# Mutations in a minibinder modelled against N-acetylmuramoyl-L-alanine amidase

Target, N-acetylmuramoyl-L-alanine amidase: MPPLNLVLAPLPYEARLQARDPATIDLIVIHCTELPDLATAREYGERVLYPQSGTGNSGHYYIDRDGSVSRYVAPERIAHHTRGYNERSIGIELVNTGRYPNWLDSRHQAMDEAYTPAQIEALQALLAALRAQLPSLRLIAGHEDLDTTQVEASDDPTRQVRRKLDPGPRFPWPQVLDACGLQRLP

Starting binder: MVLAEVPPDPAILRRILRAFGLSAEAIDFAIRFLTRGVTYFFVPTREDGDPDYVIAFDDEKGTYRLTKLN

In silico complex, binder last:
């Protein structure tokens, strides 16, 4: 396994996120950004959305198409990435277009972009490092496994599409699960 | 469900987004994307990572639609 090259790139509001005991972290949630590139994902993640708390939405780690890994939020902070699961989980975002820019169009749900070999190799190295760092870590899921909500399609109100579909059908679950030592939810 | 059709006027869009409780920084970000070719903006109203509304541009009418995501 090649060594992990991690770039620390804290979000401007990282210190305002709620703290947690790392021993409470038992879950990895795999996302794709559904955005065109890392720079766009950074712009979305660093925006303060909520004026009372001074925070926004992001994962903890971002993996670009070349396999570079950035940490935006340290594990001891609760990032806002998956409704109902944030307090117990680490969010890992792989850069991938997903359904961008037609997220809710019923005709554009295929999510056809493959994940690069470099991204998957980097993900495997990151998971190994996180397992060594977080002894309570046992579980892994896709965001789509945890949010099955359907919403009206933007192009046809008689059709429904998934609110969240990441990491999508091109994510190589068999390859990732074989080596990671984590059990996939559900 | 479409809640409103809105003229493509940045001042009106800012007023709507402010009513959702978004910060001024988030509103500036949303307006920039909505006017530069990205026709959807997901509006998060809870501090948990997932959106509850979307604002989308309707090319045929030349207006924005505000839609509730169930």
């Amino acid at each position: 396994m090649p060594p992990l090259n991690l770039v620390l790139a804290p979000l401007p509001y990282e210190a305002r996120l709620q703290a947690r005991d790392p021993a409470t972290i038992d879950l990895i949630v795999i996302h794709c950004t559904e955005l065109p590139d890392l720079a766009t994902a950074r712009e979305y993640g660093e925006r303060v959305l909520y004026p009372q708390s001074g925070t926004g939405n992001s994962g903890h780690y971002y993996i670009d198409r070349d396999g570079s890994v950035s940490r935006y939020v340290a594990p001891e902070r609760i990032a806002h990435h998956t409704r109902g699961y944030n307090e117990r989980s680490i969010g890992i975002e792989l850069v991938n277009t997903g359904r961008y820019p037609n997220w809710l169009d019923s005709r554009h749900q295929a999510m056809d972009e493959a994940y690069t070999p470099a991204q998957i190799e980097a993900l495997q190295a990151l998971l190994a490092a996180l397992r060594a760092q977080l002894p309570s870590l046992r579980l892994i899921a896709g965001h789509e496994d945890l949010d099955t909500t359907q919403v009206e399609a933007s192009d046809d109100p008689t059709r429904q599409v998934r609110r969240k579909l990441d990491p999508g059908p091109r994510f190589p679950w068999p390859q990732v699960l074989d080596a990671c030592g984590l059990q996939r939810l559900p | 469900m479409v809640l409103a059709e809105v003229p493509p006027d940045p001042a009106i869009l800012r007023r709507i987004l402010r009513a959702f409780g978004l910060s001024a920084e988030a509103i500036d970000f949303a307006i920039r994307f909505l006017t530069r070719g990205v026709t959807y903006f997901f509006v998060p109203t809870r501090e948990d990572g997932d959106p509850d509304y979307v604002i989308a541009f309707d090319d045929e009418k030349g207006t924005y639609r505000l839609t509730k995501l169930n």

All structures and outcomes here are computed, with each effect inferred by comparing predicted interfaces rather than by measurement.

Candidate 1. F41V shrinks a residue in the binder's first strand that has no consistent target contact. The result is a far poorer predicted binder, with no reliable placement on the target. Interface contacts do not explain this; F41 may support the binder's own fold.

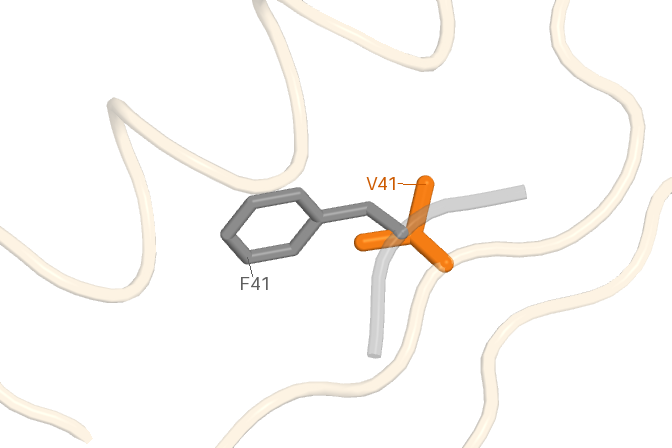
F41V, with no target residue near enough to draw; close-ups show old side chains in gray, new ones in orange and target residues in blue. Each close-up shows one of several predicted models, with close polar atoms joined by dashes; a bond that most other predictions lack is treated as absent in the text.

Candidate 2. E47D and L69V shorten two binder loop residues. E47 rests against target Y50 and hydrogen-bonds to target S53, while L69 meets target V151. Predicted binding is far poorer, and the pose is uncertain. Either shorter side chain might fall short of its partners.

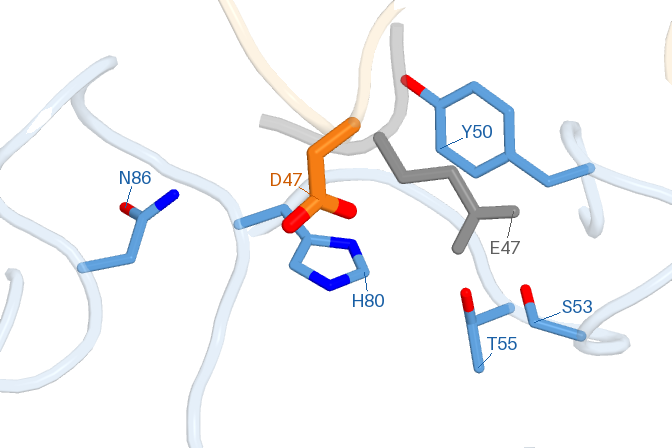
E47D overlaid on the baseline pose, with target Y50, S53 and H80.

Candidate 3. E25F and F33Y alter the binder's second helix, where E25 forms a salt bridge with target R47 and F33 lies against target Y44. This is a poorer predicted binder, without a dependable pose. Replacing an acid with a bulky ring may be costly, but the mutations are not separated here.

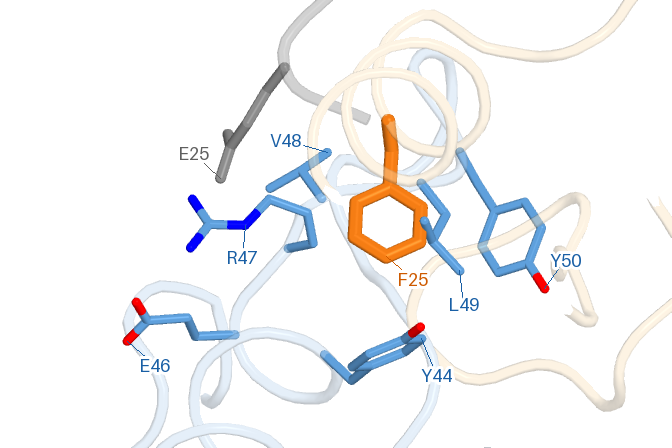
E25F overlaid on the baseline pose, with target R47, V48 and L49.

Candidate 4. F29L replaces a ring on the same helix that nestles against target E43, Y44 and R47. The candidate is a far poorer predicted binder and has no trustworthy pose. Leucine is also hydrophobic, but probably cannot cover this patch as a flat aromatic ring does.

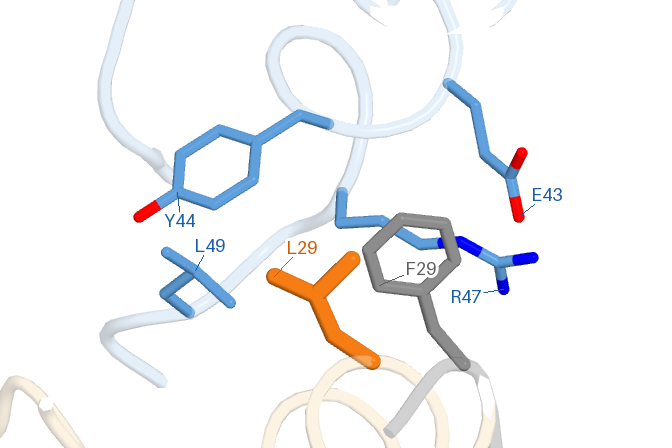
F29L, with target E43, Y44 and R47.

Candidate 5. A26T enlarges a small residue of that helix touching target L49. Predicted binding is again far poorer, with the placement unresolved. Threonine's branched side chain may crowd the contact or weaken the helix.

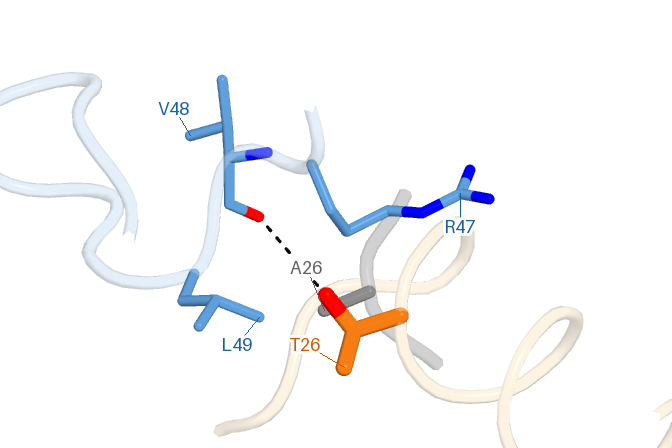
A26T, with target R47, V48 and L49.

Candidate 6. Y40H changes a first-strand residue that contacts target N102, W103 and S154, hydrogen-bonding to the last. It yields a far better predicted binder and becomes the baseline. H40 keeps those contacts, reaches target L104 and hydrogen-bonds to its backbone, while binder T39 gains hydrogen bonds to target N102 and the P101 backbone. The salt bridge from binder E25 to target R47 disappears. The smaller polar ring probably lets the strand settle closer to this target loop.

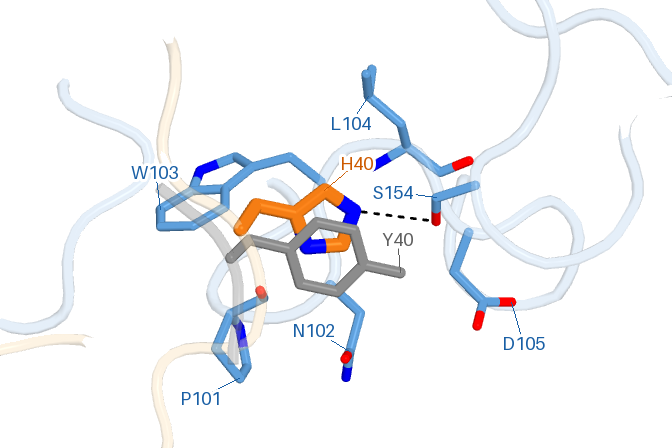
Y40H, with target P101 through D105 and S154.

Candidate 7. V2Y and D48T affect binder loops. V2 grazes target E152; D48 forms a salt bridge with target R83 and uses its backbone to hydrogen-bond to target R83 and N86. The pair makes a far poorer predicted binder. T48 retains the backbone bonds but loses the salt bridge, and the Y2 backbone bonds to target E152. Lost charge pairing is a plausible cause, though a backbone bond between binder S23 and target L49 also goes, and neither mutation is tested alone.

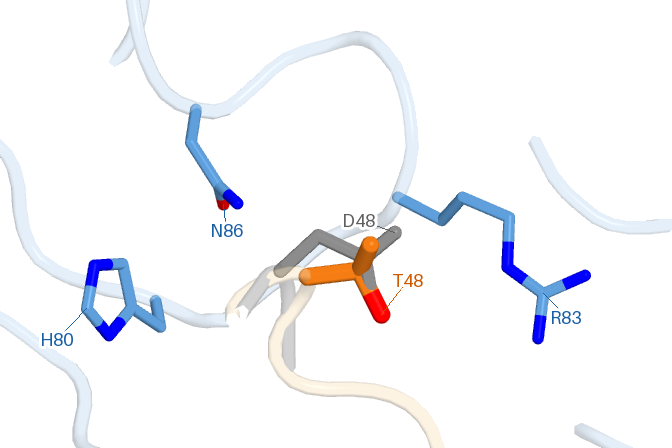
D48T, with target H80, R83 and N86.

Candidate 8. E25A accompanies F29L. In the baseline, E25 contacts target R47 and V48, bonding to the latter's backbone, and F29 covers target E43, Y44 and R47. Predicted binding is far poorer, and no credible pose emerges. Given candidate 4, losing the ring could be explanation enough.

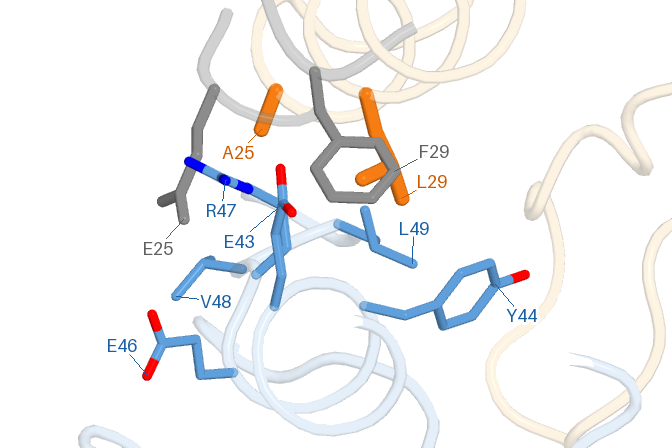
F29L and E25A, with target E43, Y44, R47 and V48.

Candidate 9. F29L is combined with H40M, D52Q and A56H. F29 and H40 make the contacts described above; on the binder's second strand, D52 pairs with target R83 and A56 brushes target S154. This is a far poorer predicted binder, with uncertain placement. It gives up two rings and a salt-bridging acid together, so the cost cannot be apportioned.

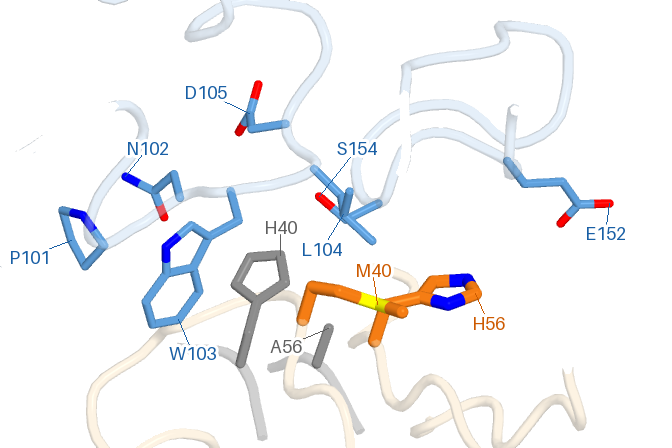
H40M and A56H, with target N102, W103, L104 and S154.

Candidate 10. F33Y is paired with R46E. Binder F33 touches target E43 and Y44, while loop residue R46 bonds through its backbone to target Y50 and sits near the like-charged target R83. A better predicted binder results, and both mutations enter the baseline. Y33 lies against target T40 and Y44 and hydrogen-bonds to E43; E46 keeps the backbone bond without the repulsion. Either change could help, and the tolerance of tyrosine here casts suspicion on E25F in candidate 3.

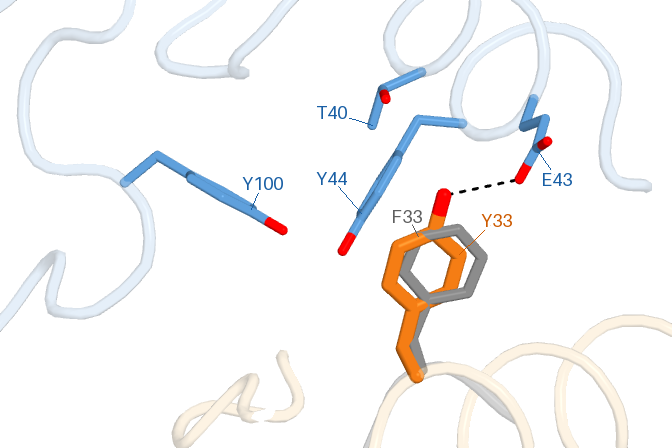
F33Y, with target T40, E43 and Y44.

Candidate 11. E25D, F29Y, R36A and P51K are made together. Besides the contacts of E25 and F29, the baseline has a salt bridge from binder R36 to target E43, and binder P51 skims target R83, R163 and K164. Predicted binding is far poorer, with no dependable pose. Lysine beside those positive residues, the missing bridge or an extra hydroxyl at position 29 could each contribute.

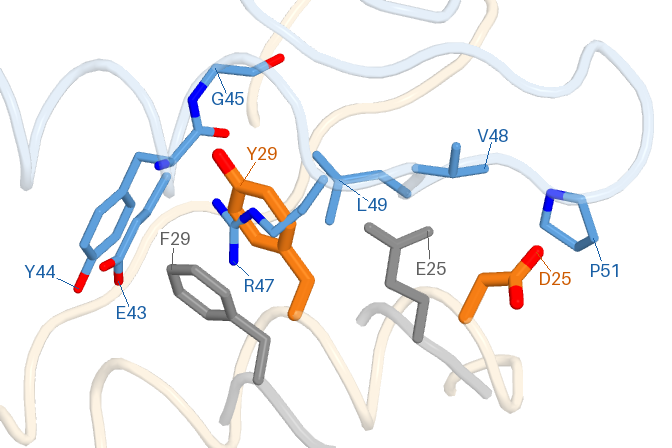
F29Y and E25D overlaid on the baseline pose, with target E43, Y44, R47 and V48.

Candidate 12. H40I replaces the histidine that sits against target N102, W103, L104 and S154, hydrogen-bonding to S154 and the P101 and L104 backbones. This mutation alone gives a far poorer predicted binder that cannot be reliably placed. Isoleucine has neither a ring nor side-chain hydrogen bonding, suggesting that hydrophobic bulk is insufficient here.

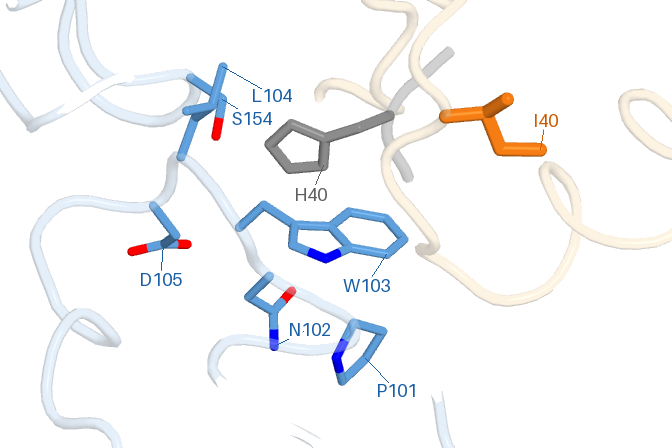
H40I, with target P101 through D105 and S154.

Candidate 13. R65K changes a residue in the binder's third strand that hydrogen-bonds to the backbone of target S154. Predicted binding is essentially unchanged, and the baseline stands. K65 makes the same bond, so either long, positive donor appears adequate.

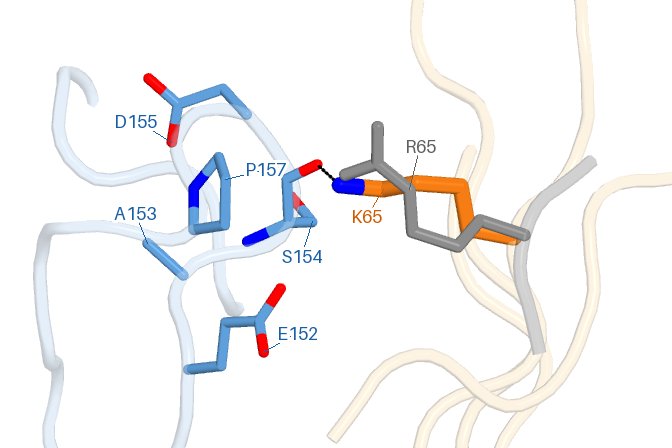
R65K, with target A153, S154 and D155.

Candidate 14. Y33L, F42R, D50E and R65L come together. Y33 and R65 engage the target as above, and first-strand F42 rests on target W103 and L104. Loop residue D50 hydrogen-bonds to target R83 and H143 and pairs with K164, close to the acidic D147. The combination is a far poorer predicted binder of uncertain pose. Placing arginine on a hydrophobic patch is one possible cause, alongside losing the Y33 ring and the R65 donor.

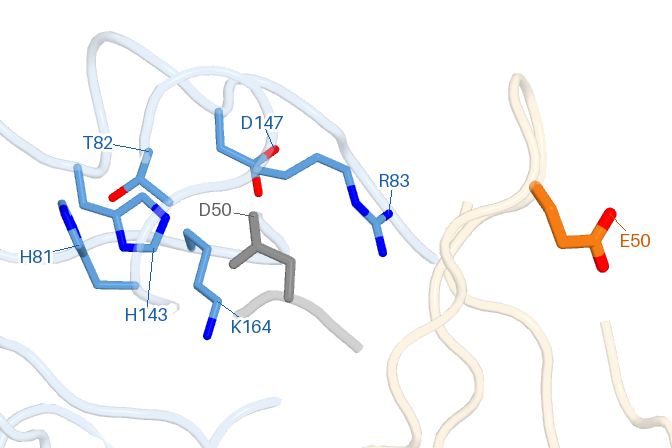
D50E overlaid on the baseline pose, with target R83, H143, D147 and K164.

Candidate 15. The mutations are V2G, E25A, T35R and A56V. Binder V2 lightly touches target E152 and P157, E25 contacts target R47 and V48, helical T35 has no regular partner, and A56 brushes target S154. This candidate is a better predicted binder and becomes the baseline, with all four retained. V56 sits more fully against target S154, whereas G2, A25 and R35 make no consistent contact, and binder M1 and S23 lose hydrogen bonds. Snugger filling by valine may help, but is not isolated. The E25 contacts appear dispensable.

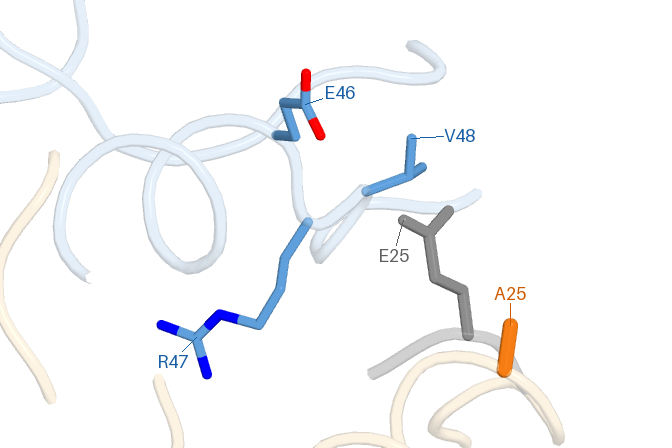
E25A, with target E46, R47 and V48.

Candidate 16. D50E is paired with T67F. Binder D50 engages target R83, H143 and K164, and third-strand T67 just reaches target E152. The candidate is a comparable predicted binder and is not adopted. E50 preserves the aspartate's contacts, and F67 lies against target E152 and S154. Either acid seems to fit, and the added ring brings no evident net gain.

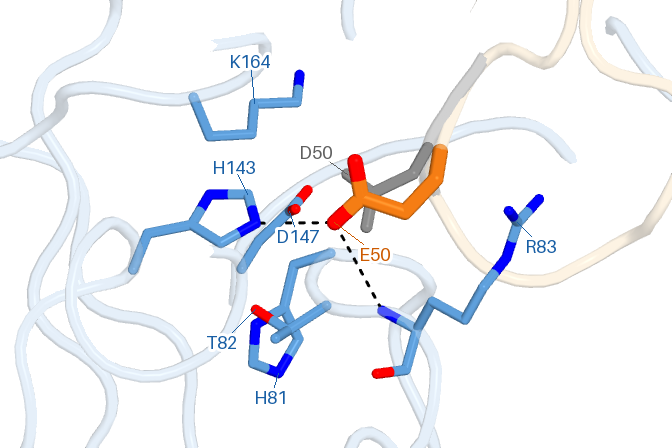
D50E, with target R83, H143, D147 and K164.

Candidate 17. V38A trims a binder loop residue resting on target Y100 and W103. Predicted binding becomes far poorer. A38 has no lasting contact, and binder Y33 loses touch with target T40, although binder S23 and A26 regain contacts with target V48 and L49, respectively. Alanine is probably too small to fill the space against the aromatic pair.

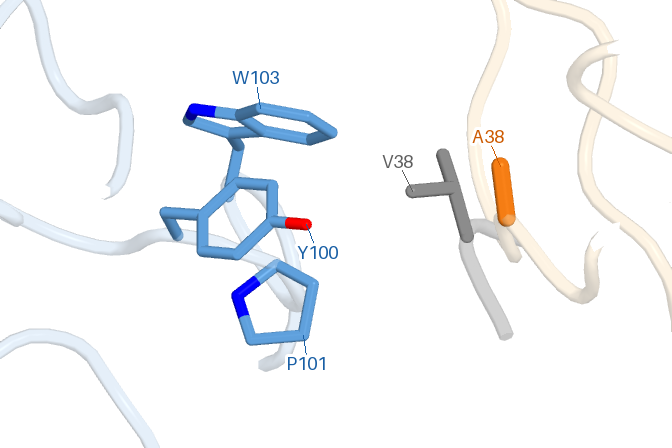
V38A, with target Y100, P101 and W103.

Candidate 18. F29L is made alone in the current baseline, where the ring still meets target E43, Y44 and R47. It gives a far poorer predicted binder without a reliable pose. Gains elsewhere apparently do not relieve the need for this ring.

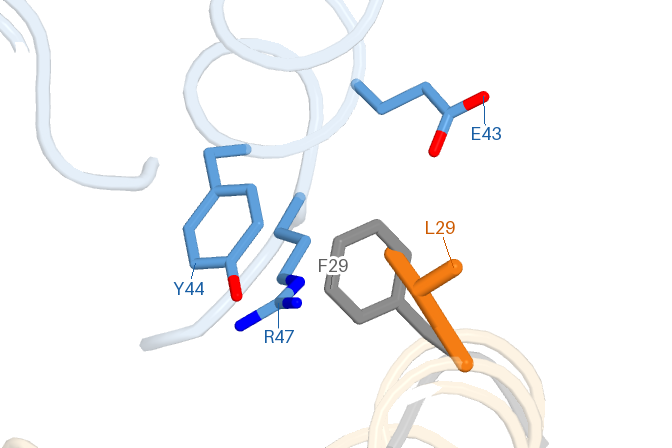
F29L, with target E43, Y44 and R47.

The best design is candidate 15, carrying V2G, E25A, F33Y, T35R, Y40H, R46E and A56V. It is a far better predicted binder than the start, with a confidently modelled interface.

Final binder: MGLAEVPPDPAILRRILRAFGLSAAAIDFAIRYLRRGVTHFFVPTEEDGDPDYVIVFDDEKGTYRLTKLN

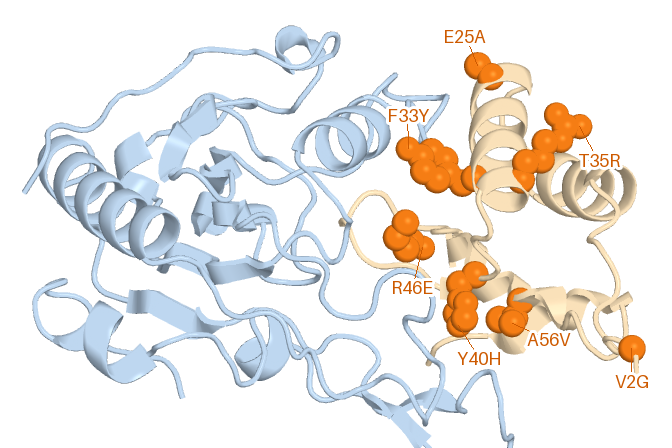
The final complex, with the target pale blue, the binder pale orange and side chains that differ from the start as orange spheres.

Against this target, the predictions favor aromatic rings on the patch around target E43 and Y44: phenylalanine at binder position 29 and, less certainly, tyrosine at 33. Along target Y100 to L104, they favor valine's bulk at 38 and a compact, hydrogen-bonding histidine at 40, with F42 and V54 supplying further hydrophobic contact. Near target S154, valine suits position 56, and arginine or lysine serves at 65.

Around target R83 and K164, the favored designs are acidic at binder positions 46, 48, 50 and 52, although no mutation tests these singly. They also keep E47 against target Y50 and S53, and L69 against target V151. The predictions most clearly disfavor leucine at 29, alanine at 38, isoleucine at 40, threonine at 26 and valine at 41, even though F41 makes no consistent contact with the target.